Editing an antibody against a SnoaL-like protein

The target was a SnoaL-like domain-containing protein from Actinoplanes.

Target sequence: MAEPSGPWRLDDFESKLHEWGPTVPLPGEVYADIKRWITTRTDRPRGNAVLVDGEENVWQAPVTYLPDLDSGLQRVVCAYRIIEAEHRIVCELFAVLPTSIGAEAGP

Starting antibody variable domains: VH: QVQLVQSGAEVKKPGSSVKVSCKASGGTFNDYAISWVRQAPGQGLEWMGGIILYNGYTNYAQKFQGRVTITADESTSTAYMELSSLRSEDTAVYYCARQEYYGYTFPSGMDVWGQGTLVTVSS VL: AIRMTQSPSSVSASVGDRVTITCRASQGFFNLLAWYQQKPGRAPKLLISTTSGRQSGVPSRFSGGGSGRGFTLTISSLQLEDFATYYCQQYLYPRLTFGQGTKVEIK

Co-folded model of the target and the binder:
């Protein structure tokens, strides 16, 4: 067995989204995309994510790109901590970043 | 070329409100956010909140939530900050500052500042 | 909210000295960090955005650096006009936070 079975426990993702979301007037389809992305962390917590240098097991990932933006591409990103011993992931924050800031993980 | 000019100093009694204006000249008003930052005597800078000018969307520091209201009037290119229920601890210089806003981000820091407005709260 | 802690609170230095000011964040925020200079009785002046990007007209002796949670402002050869208070600021929309300031004084 290379990996324990069962989904990872996701802590604070919905509460952080609820707290952050009203501060950023994103389209409703973007919120749906974020909620869908959150569920992907249950199976592959490191999928399409990079380790944040200088932090203890903190990862950042692009969540979804924002629609209707010109060449100044922007995306929702999430930073979260993986707690291996407890098989859980704790959301640190959501943010919108331009693609020139933070790791771009797309093909 | 871009300037932010604030209203003059005010002396207020505890329990009252103050409304400080910040008039922008030069440049395009709606391309920016306006933040309000205060500085008590001998103290550091404290962000209070801000407004995205093209859509009027506001955000406030939690410390000031419920006491501060930030508004803007595009027709006069003026932003306003109103702080209610004043206490002696609110004695400070209040600055407005602008910041480029693109999409849902700030690409840079606050590049133009008003001259500051001294608000003194005394009994 | 992301707290910003500066060190030292003050530094005494002579003209020509190299001065380094440190700013630490309570959590990572993707390098959206600015530095400001403030002289007594004046509004702050933006020196640096995006951790290391000098604003137009700022002398090359000012440089910024860092990543993750730790950031620095360096003045490579202090001049008389550089005696001031310096503030770091994280500006990750929607809520912004300043450090408490570092006063650079003549020795």
């Amino acid at each position: 067995m290379a990996e324990p079975s069962g989904p990872w426990r996701l802590d604070d993702f919905e509460s952080k989204l609820h707290e952050w979301g009203p501060t950023v007037p994103l389209p409703g389809e973007v919120y749906a995309d974020i909620k869908r992305w959150i569920t992907t962390r249950t199976d592959r917590p490191r999928g399409n994510a990079v380790l944040v240098d200088g932090e203890e097991n903190v990862w950042q990932a692009p969540v979804t790109y924002l629609p209707d933006l010109d060449s100044g591409l922007q995306r929702v990103v999430c930073a979260y901590r993986i707690i291996e011993a407890e098989h859980r992931i704790v959301c640190e924050l959501f943010a919108v970043l331009p693609t020139s800031i933070g790791a771009e993980a797309g093909p | 070329q871009v300037q932010l000019v604030q209203s003059g100093a005010e002396v207020k009694k505890p329990g009252s409100s103050v409304k400080v204006s910040c008039k922008a000249s030069g440049g395009t008003f709606n391309d920016y956010a306006i933040s309000w930052v205060r500085q008590a005597p001998g103290q550091g800078l404290e962000w209070m909140g801000g407004i995205i000018l093209y859509n009027g969307y506001t955000n406030y520091a939690q410390k000031f939530q419920g006491r501060v209201t930030i508004t803007a009037d595009e027709s006069t290119s003026t932003a306003y900050m109103e702080l209610s229920s004043l206490r002696s601890e609110d004695t400070a210089v209040y600055y407005c500052a602008r910041q480029e806003y693109y999409g849902y981000t700030f690409p840079s820091g606050m590049d133009v500042w008003g001259q500051g407005t001294l608000v003194t709260v005394s009994s | 909210a992301i707290r910003m802690t500066q060190s030292p609170s003050s530094v005494s230095a002579s003209v020509g000295d190299r001065v380094t000011i440190t700013c630490r964040a309570s959590q990572g925020f993707f390098n959206l960090l600015a530095w400001y200079q403030q002289k007594p009785g004046r509004a702050p002046k933006l020196l640096i955005s995006t951790t290391s990007g000098r604003q137009s007209g700022v002398p090359s002796r000012f440089s910024g650096g860092g990543s993750g949670r730790g950031f620095t402002l360096t003045i490579s050869s202090l001049q008389l006009e550089d005696f001031a208070t310096y503030y770091c600021q994280q500006y990750l929309y929607p809520r912004l936070t300043f450090g408490q300031g570092t006063k650079v004084e003549i020795k």

The site on the target included a helix end and loop running from Glu19 to Pro27, a loop around Leu66, and strands bearing Gln74, Val77 and Leu93 through Pro98. It was largely hydrophobic, with exposed backbone and scattered acidic residues. Numbering is sequential along each chain and follows no antibody scheme.

All structures and outcomes here came from prediction rather than measurement. Each design was made from, and compared with, the best one so far, called the template.

1. With threonine in place of heavy-chain Tyr57 and aspartate in place of heavy-chain Tyr104, the antibody was predicted to bind far worse. Tyr57 had hydrogen-bonded to the target's Pro22 backbone, while Tyr104 had nestled among target Val24, Pro25, Leu26, Leu66 and Val96. The variant could not be placed reliably. A charge probably suited that greasy pocket poorly, though either edit could have been responsible.

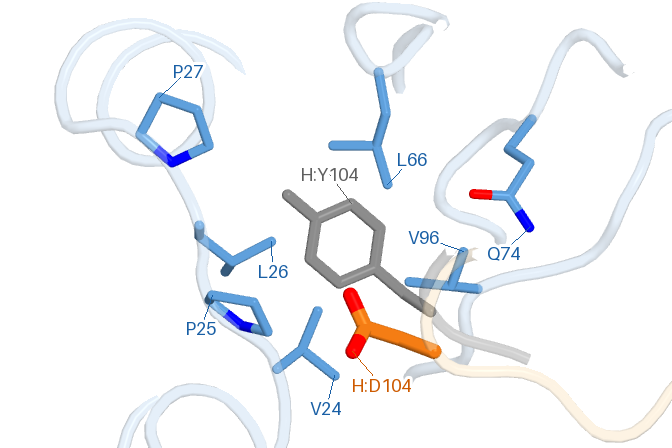
Aspartate (orange) in place of heavy-chain Tyr104 (gray), with target residues including Val24, Leu66 and Val96 in blue. Throughout, dashed lines are the polar contacts of just the one model drawn; the text goes by what most predictions agree on, which may be fewer bonds.

2. Predicted binding with aspartate in place of heavy-chain Gly103 and arginine in place of light-chain Leu92 was far weaker. Gly103 had grazed target Leu69 and Gln74, and Leu92 had rested on target Ala95. No dependable complex emerged. Both edits added bulk and charge near nonpolar surface, a plausible cost that could not be assigned to either alone.

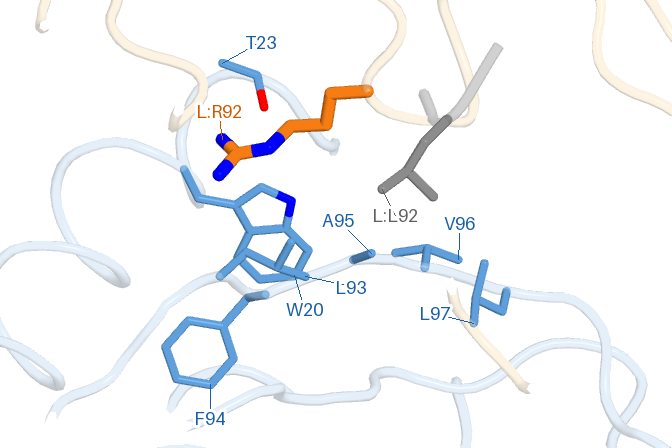
Arginine in place of light-chain Leu92, near target Trp20, Ala95 and Leu97.

3. The variant with tryptophan in place of light-chain Tyr93 was assessed next, and its predicted binding was stronger than the template's. Tryptophan kept the hydrogen bond to the target's Thr23 backbone but gave up packing on Val24, and heavy-chain Tyr102 lost its backbone bond to target Gln74. These contacts did not explain the gain. This design became the template.

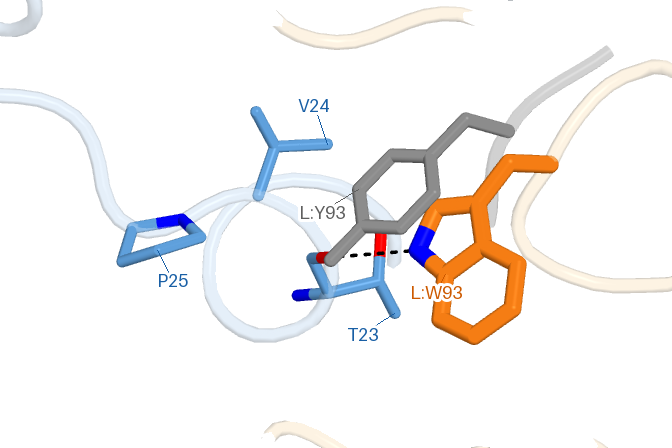
Tryptophan in place of light-chain Tyr93, beside target Thr23, Val24 and Pro25.

4. With isoleucine in place of light-chain Phe29, the antibody was expected to bind worse. Neither side chain, in the first light-chain loop, touched the target consistently. Heavy-chain Tyr102, Tyr104 and Thr105 actually gained hydrogen bonds to target Gln74 or Val96, so the contacts left the decline unexplained. The template kept Phe29.

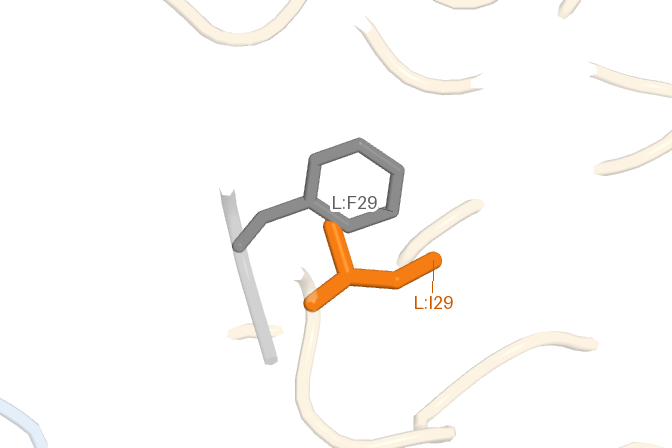
Isoleucine in place of light-chain Phe29, with no target residue close enough to draw.

5. Modelled binding with asparagine in place of heavy-chain Tyr104 was weaker. From the third heavy-chain loop, tyrosine had reached target Val24, Leu26, Leu66 and Val96, whereas asparagine met only the valines. The small polar amide probably filled this hydrophobic pocket less well than the ring, and the edit was dropped.

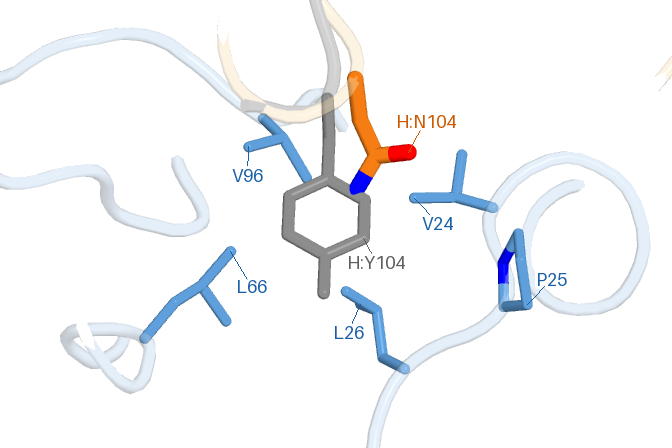
Asparagine in place of heavy-chain Tyr104, with target Val24, Leu26, Leu66 and Val96.

6. For the variant with alanine in place of light-chain Gly28, computed binding was weaker than the template's. Glycine had skimmed target Glu55 and Leu93, and alanine skimmed Glu92 and Leu93. Contacts gained elsewhere, including light-chain Leu92 against target Ala95, offered no explanation. The loop may have needed the backbone freedom of glycine, which was retained.

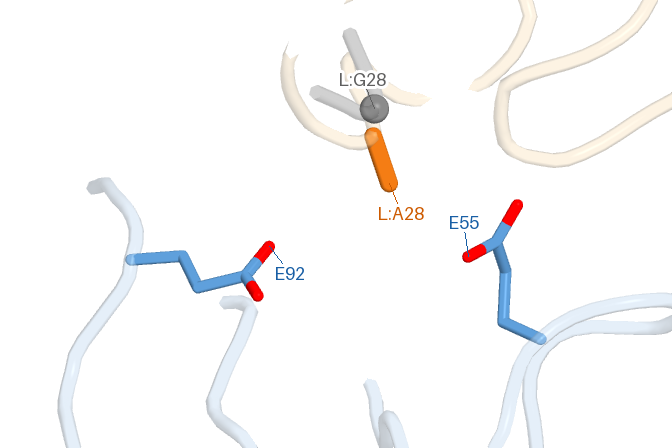
Alanine in place of light-chain Gly28, near target Glu55 and Glu92.

7. Given arginine in place of light-chain Leu32 and aspartate in place of light-chain Trp93, the antibody was predicted to bind better. Leucine had touched target Ile101, while arginine, whose long stem can pack like a hydrocarbon, lay against Leu97. Aspartate lost the bond to the target's Thr23 backbone and only brushed Trp20. Heavy-chain Asn59 and Tyr102 gained hydrogen bonds to target Thr23 and Gln74, respectively, although some packing disappeared elsewhere. The interface may have settled more favorably overall, but neither edit could be credited alone. Both entered the template.

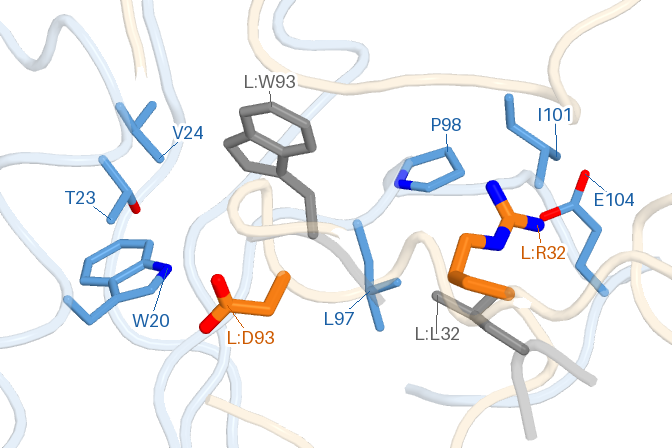
Arginine and aspartate in place of light-chain Leu32 and Trp93, with target Trp20, Thr23, Leu97 and Ile101.

8. Expected binding with methionine in place of light-chain Phe30 and leucine in place of light-chain Pro94 was far weaker. Phe30 had covered target Gln60, Val77 and Leu97, and Pro94 had sat against target Thr23. The variant's placement was too uncertain to give new contacts. Losing a flat ring, a loop-stiffening proline or both may have loosened the fit.

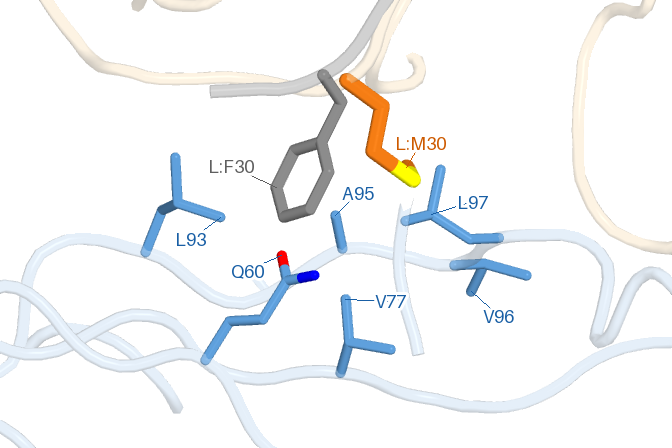
Methionine in place of light-chain Phe30, overlaid on the template's pose near target Gln60, Val77 and Leu97.

9. The design with histidine in place of heavy-chain Tyr104 had weaker predicted binding than the template. Histidine still met target Val24, Leu66 and Val96, picked up Leu26 and Leu69, and hydrogen-bonded to Asp68. However, it lost tyrosine's packing on target Pro25, Pro27 and Pro67 and the bond to the Pro67 backbone. A smaller, more polar ring seemed a poorer match for this pocket, and Tyr104 stayed.

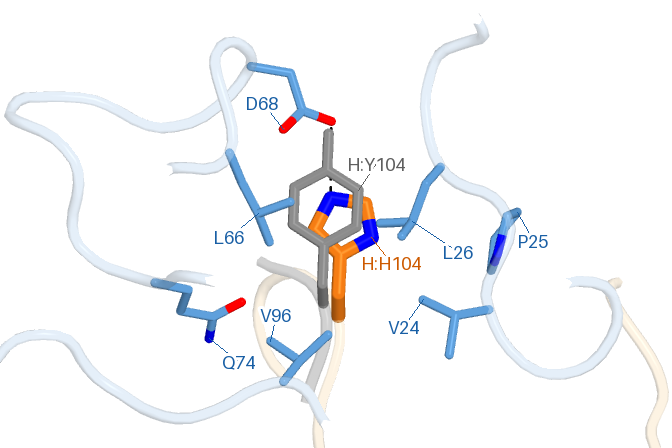
Histidine in place of heavy-chain Tyr104, with target Val24, Leu66, Asp68 and Val96.

10. With phenylalanine in place of heavy-chain Tyr104 and tyrosine in place of light-chain Phe29, the antibody was predicted to bind about equally well. Phe104 preserved most pocket contacts but lacked the hydroxyl to bond with target Pro67. In this template Phe29 lay against target Val52, Glu55, Val58, Ala79 and Glu92, and Tyr29 did likewise while adding a hydrogen bond to Glu92. The ring at 104 perhaps mattered more than its hydroxyl, though the edits could have offset each other. Neither was kept.

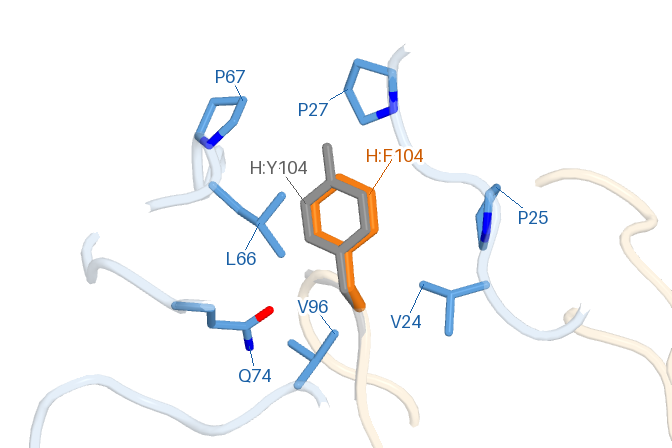
Phenylalanine in place of heavy-chain Tyr104, with target Pro25, Pro27, Leu66 and Pro67.

11. Computed binding with leucine in place of light-chain Phe30 was about the same. Phenylalanine had pressed against target Gln60, Val77 and Leu97, while leucine only grazed Gln60, Leu97 and Glu104. Close aromatic packing here was apparently dispensable, so losing the ring was unlikely to be the whole explanation for design 8. The template was unchanged.

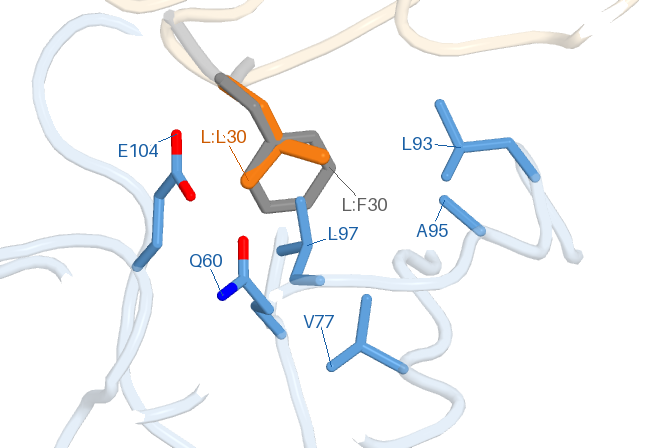
Leucine in place of light-chain Phe30, near target Gln60, Val77, Leu97 and Glu104.

12. For the variant with valine in place of heavy-chain Tyr57 and isoleucine in place of heavy-chain Tyr104, modelled binding was far weaker than the template's. Val57 scarcely reached target Thr23, forfeiting the bond to Pro22 and packing on Pro22, Val24 and Pro25. Ile104 held target Pro25, Leu66 and Val96 but lost Val24, Pro27 and Pro67. A new salt bridge from light-chain Arg24 to target Glu55 did not compensate. Branched hydrophobic groups seemingly lacked the reach of rings at one or both positions.

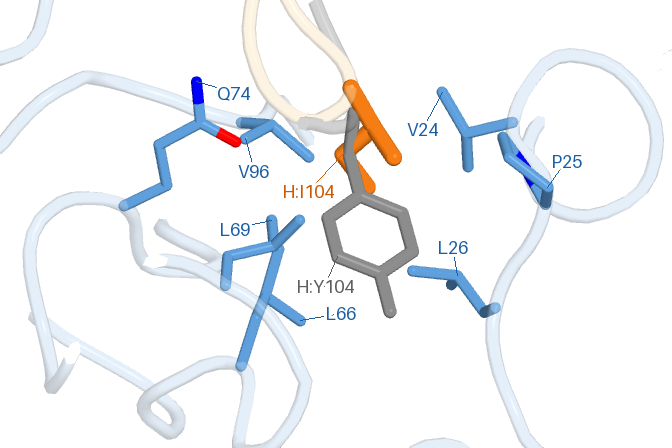
Isoleucine in place of heavy-chain Tyr104, with target Pro25, Leu66 and Val96.

13. With histidine in place of heavy-chain Tyr57, the antibody was expected to bind about as well. From the second heavy-chain loop, histidine kept the bond to the target's Pro22 backbone, added one to Thr23, and lay against Thr23 and Pro25. Heavy-chain Tyr104 meanwhile lost its packing on target Pro25. Another hydrogen-bonding ring thus appeared adequate, but Tyr57 was retained.

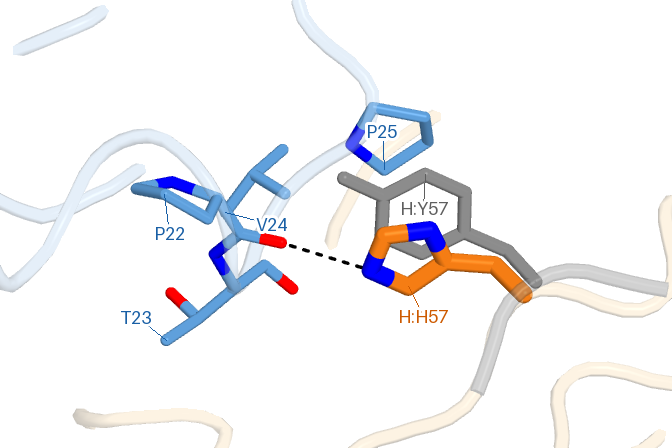
Histidine in place of heavy-chain Tyr57, beside target Pro22 through Pro25.

14. Predicted binding with isoleucine in place of light-chain Phe29, now on the template from design 7, was stronger. Isoleucine gave up phenylalanine's packing around target Val52, Val58 and Ala79 and made no lasting contact itself, while light-chain Gln27 came to rest on target Leu93. That exchange hardly explained the gain. The contrast with design 4 suggested that the effect depended on the intervening edits at light-chain 32 and 93. Ile29 joined the template.

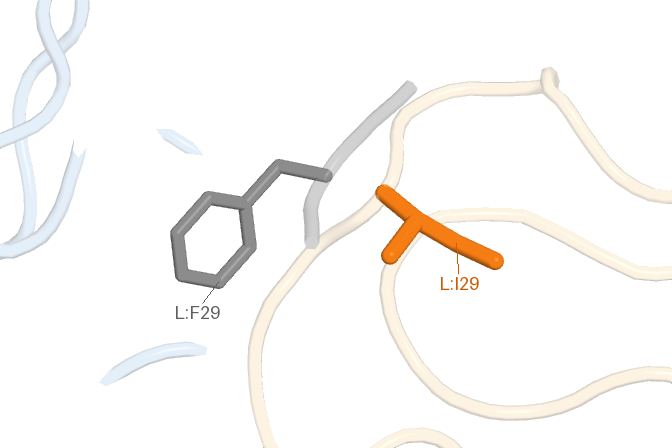
Isoleucine in place of light-chain Phe29, with the earlier antibody overlaid on the new pose and no target residue near enough to draw.

15. The variant with aspartate in place of heavy-chain Asn59 had far weaker predicted binding than the template. Asparagine had packed against target Thr23 and hydrogen-bonded to its backbone, whereas the variant found no trustworthy position on the target. Aspartate is similar in size but negatively charged and lacks the amide's hydrogen donor, so it probably could not partner a backbone carbonyl. Asn59 stayed.

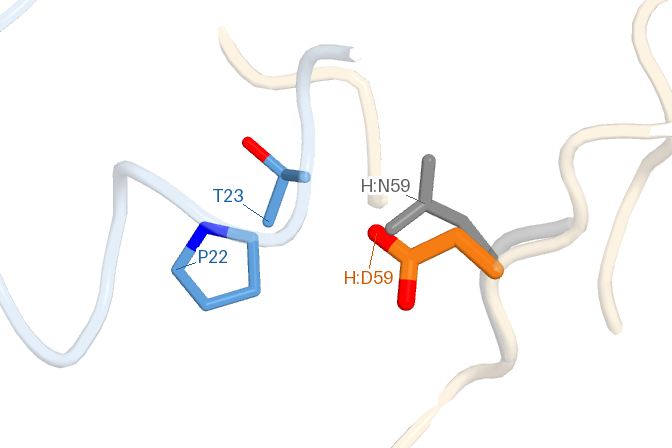
Aspartate in place of heavy-chain Asn59, overlaid on the template's pose beside target Pro22 and Thr23.

Design 14 was the best overall, with a confidently modelled interface and far better predicted binding than the start. It carried light-chain Ile29, Arg32 and Asp93, and an unchanged heavy chain.

Final sequence: VH: QVQLVQSGAEVKKPGSSVKVSCKASGGTFNDYAISWVRQAPGQGLEWMGGIILYNGYTNYAQKFQGRVTITADESTSTAYMELSSLRSEDTAVYYCARQEYYGYTFPSGMDVWGQGTLVTVSS VL: AIRMTQSPSSVSASVGDRVTITCRASQGIFNRLAWYQQKPGRAPKLLISTTSGRQSGVPSRFSGGGSGRGFTLTISSLQLEDFATYYCQQYLDPRLTFGQGTKVEIK

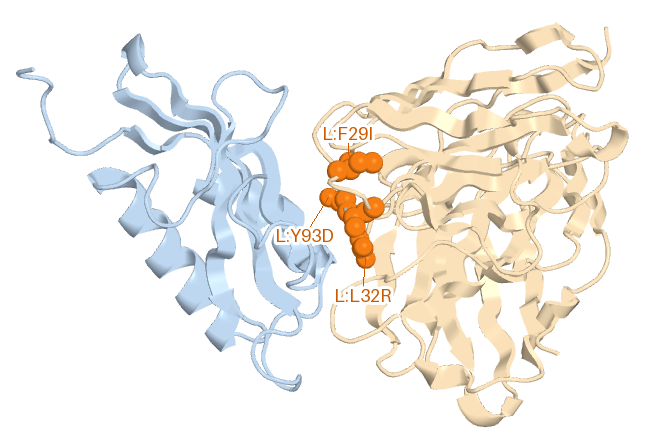
The final complex, with the target pale blue, the antibody pale orange and side chains that differ from the start as orange spheres.

Against this target, the predictions favored a large aromatic ring at heavy-chain 104, filling the pocket around target Val24, Leu66 and Val96. Along the target's Pro22 and Thr23 backbone, they favored a hydrogen-bonding ring, tyrosine or histidine, at heavy-chain 57 and a neutral amide at heavy-chain 59. In the light chain they preferred Gly28 and the pairing of Asp93 with Arg32, which finally lay across target Leu97, Pro98 and Ile101. Light-chain Ile29 helped only with that pair present, and position 30 accepted phenylalanine or leucine. Light-chain Arg69 and Arg95 formed salt bridges with target Glu55 and Glu19, though their importance went untested.

The predictions disfavored smaller polar residues at heavy-chain 104 and an acid at heavy-chain 59. They also went against three paired changes: removing the rings at heavy-chain 57 and 104, adding charges at heavy-chain 103 and light-chain 92, and combining light-chain Met30 with Leu94. Extra contacts alone were no assurance of better predicted binding.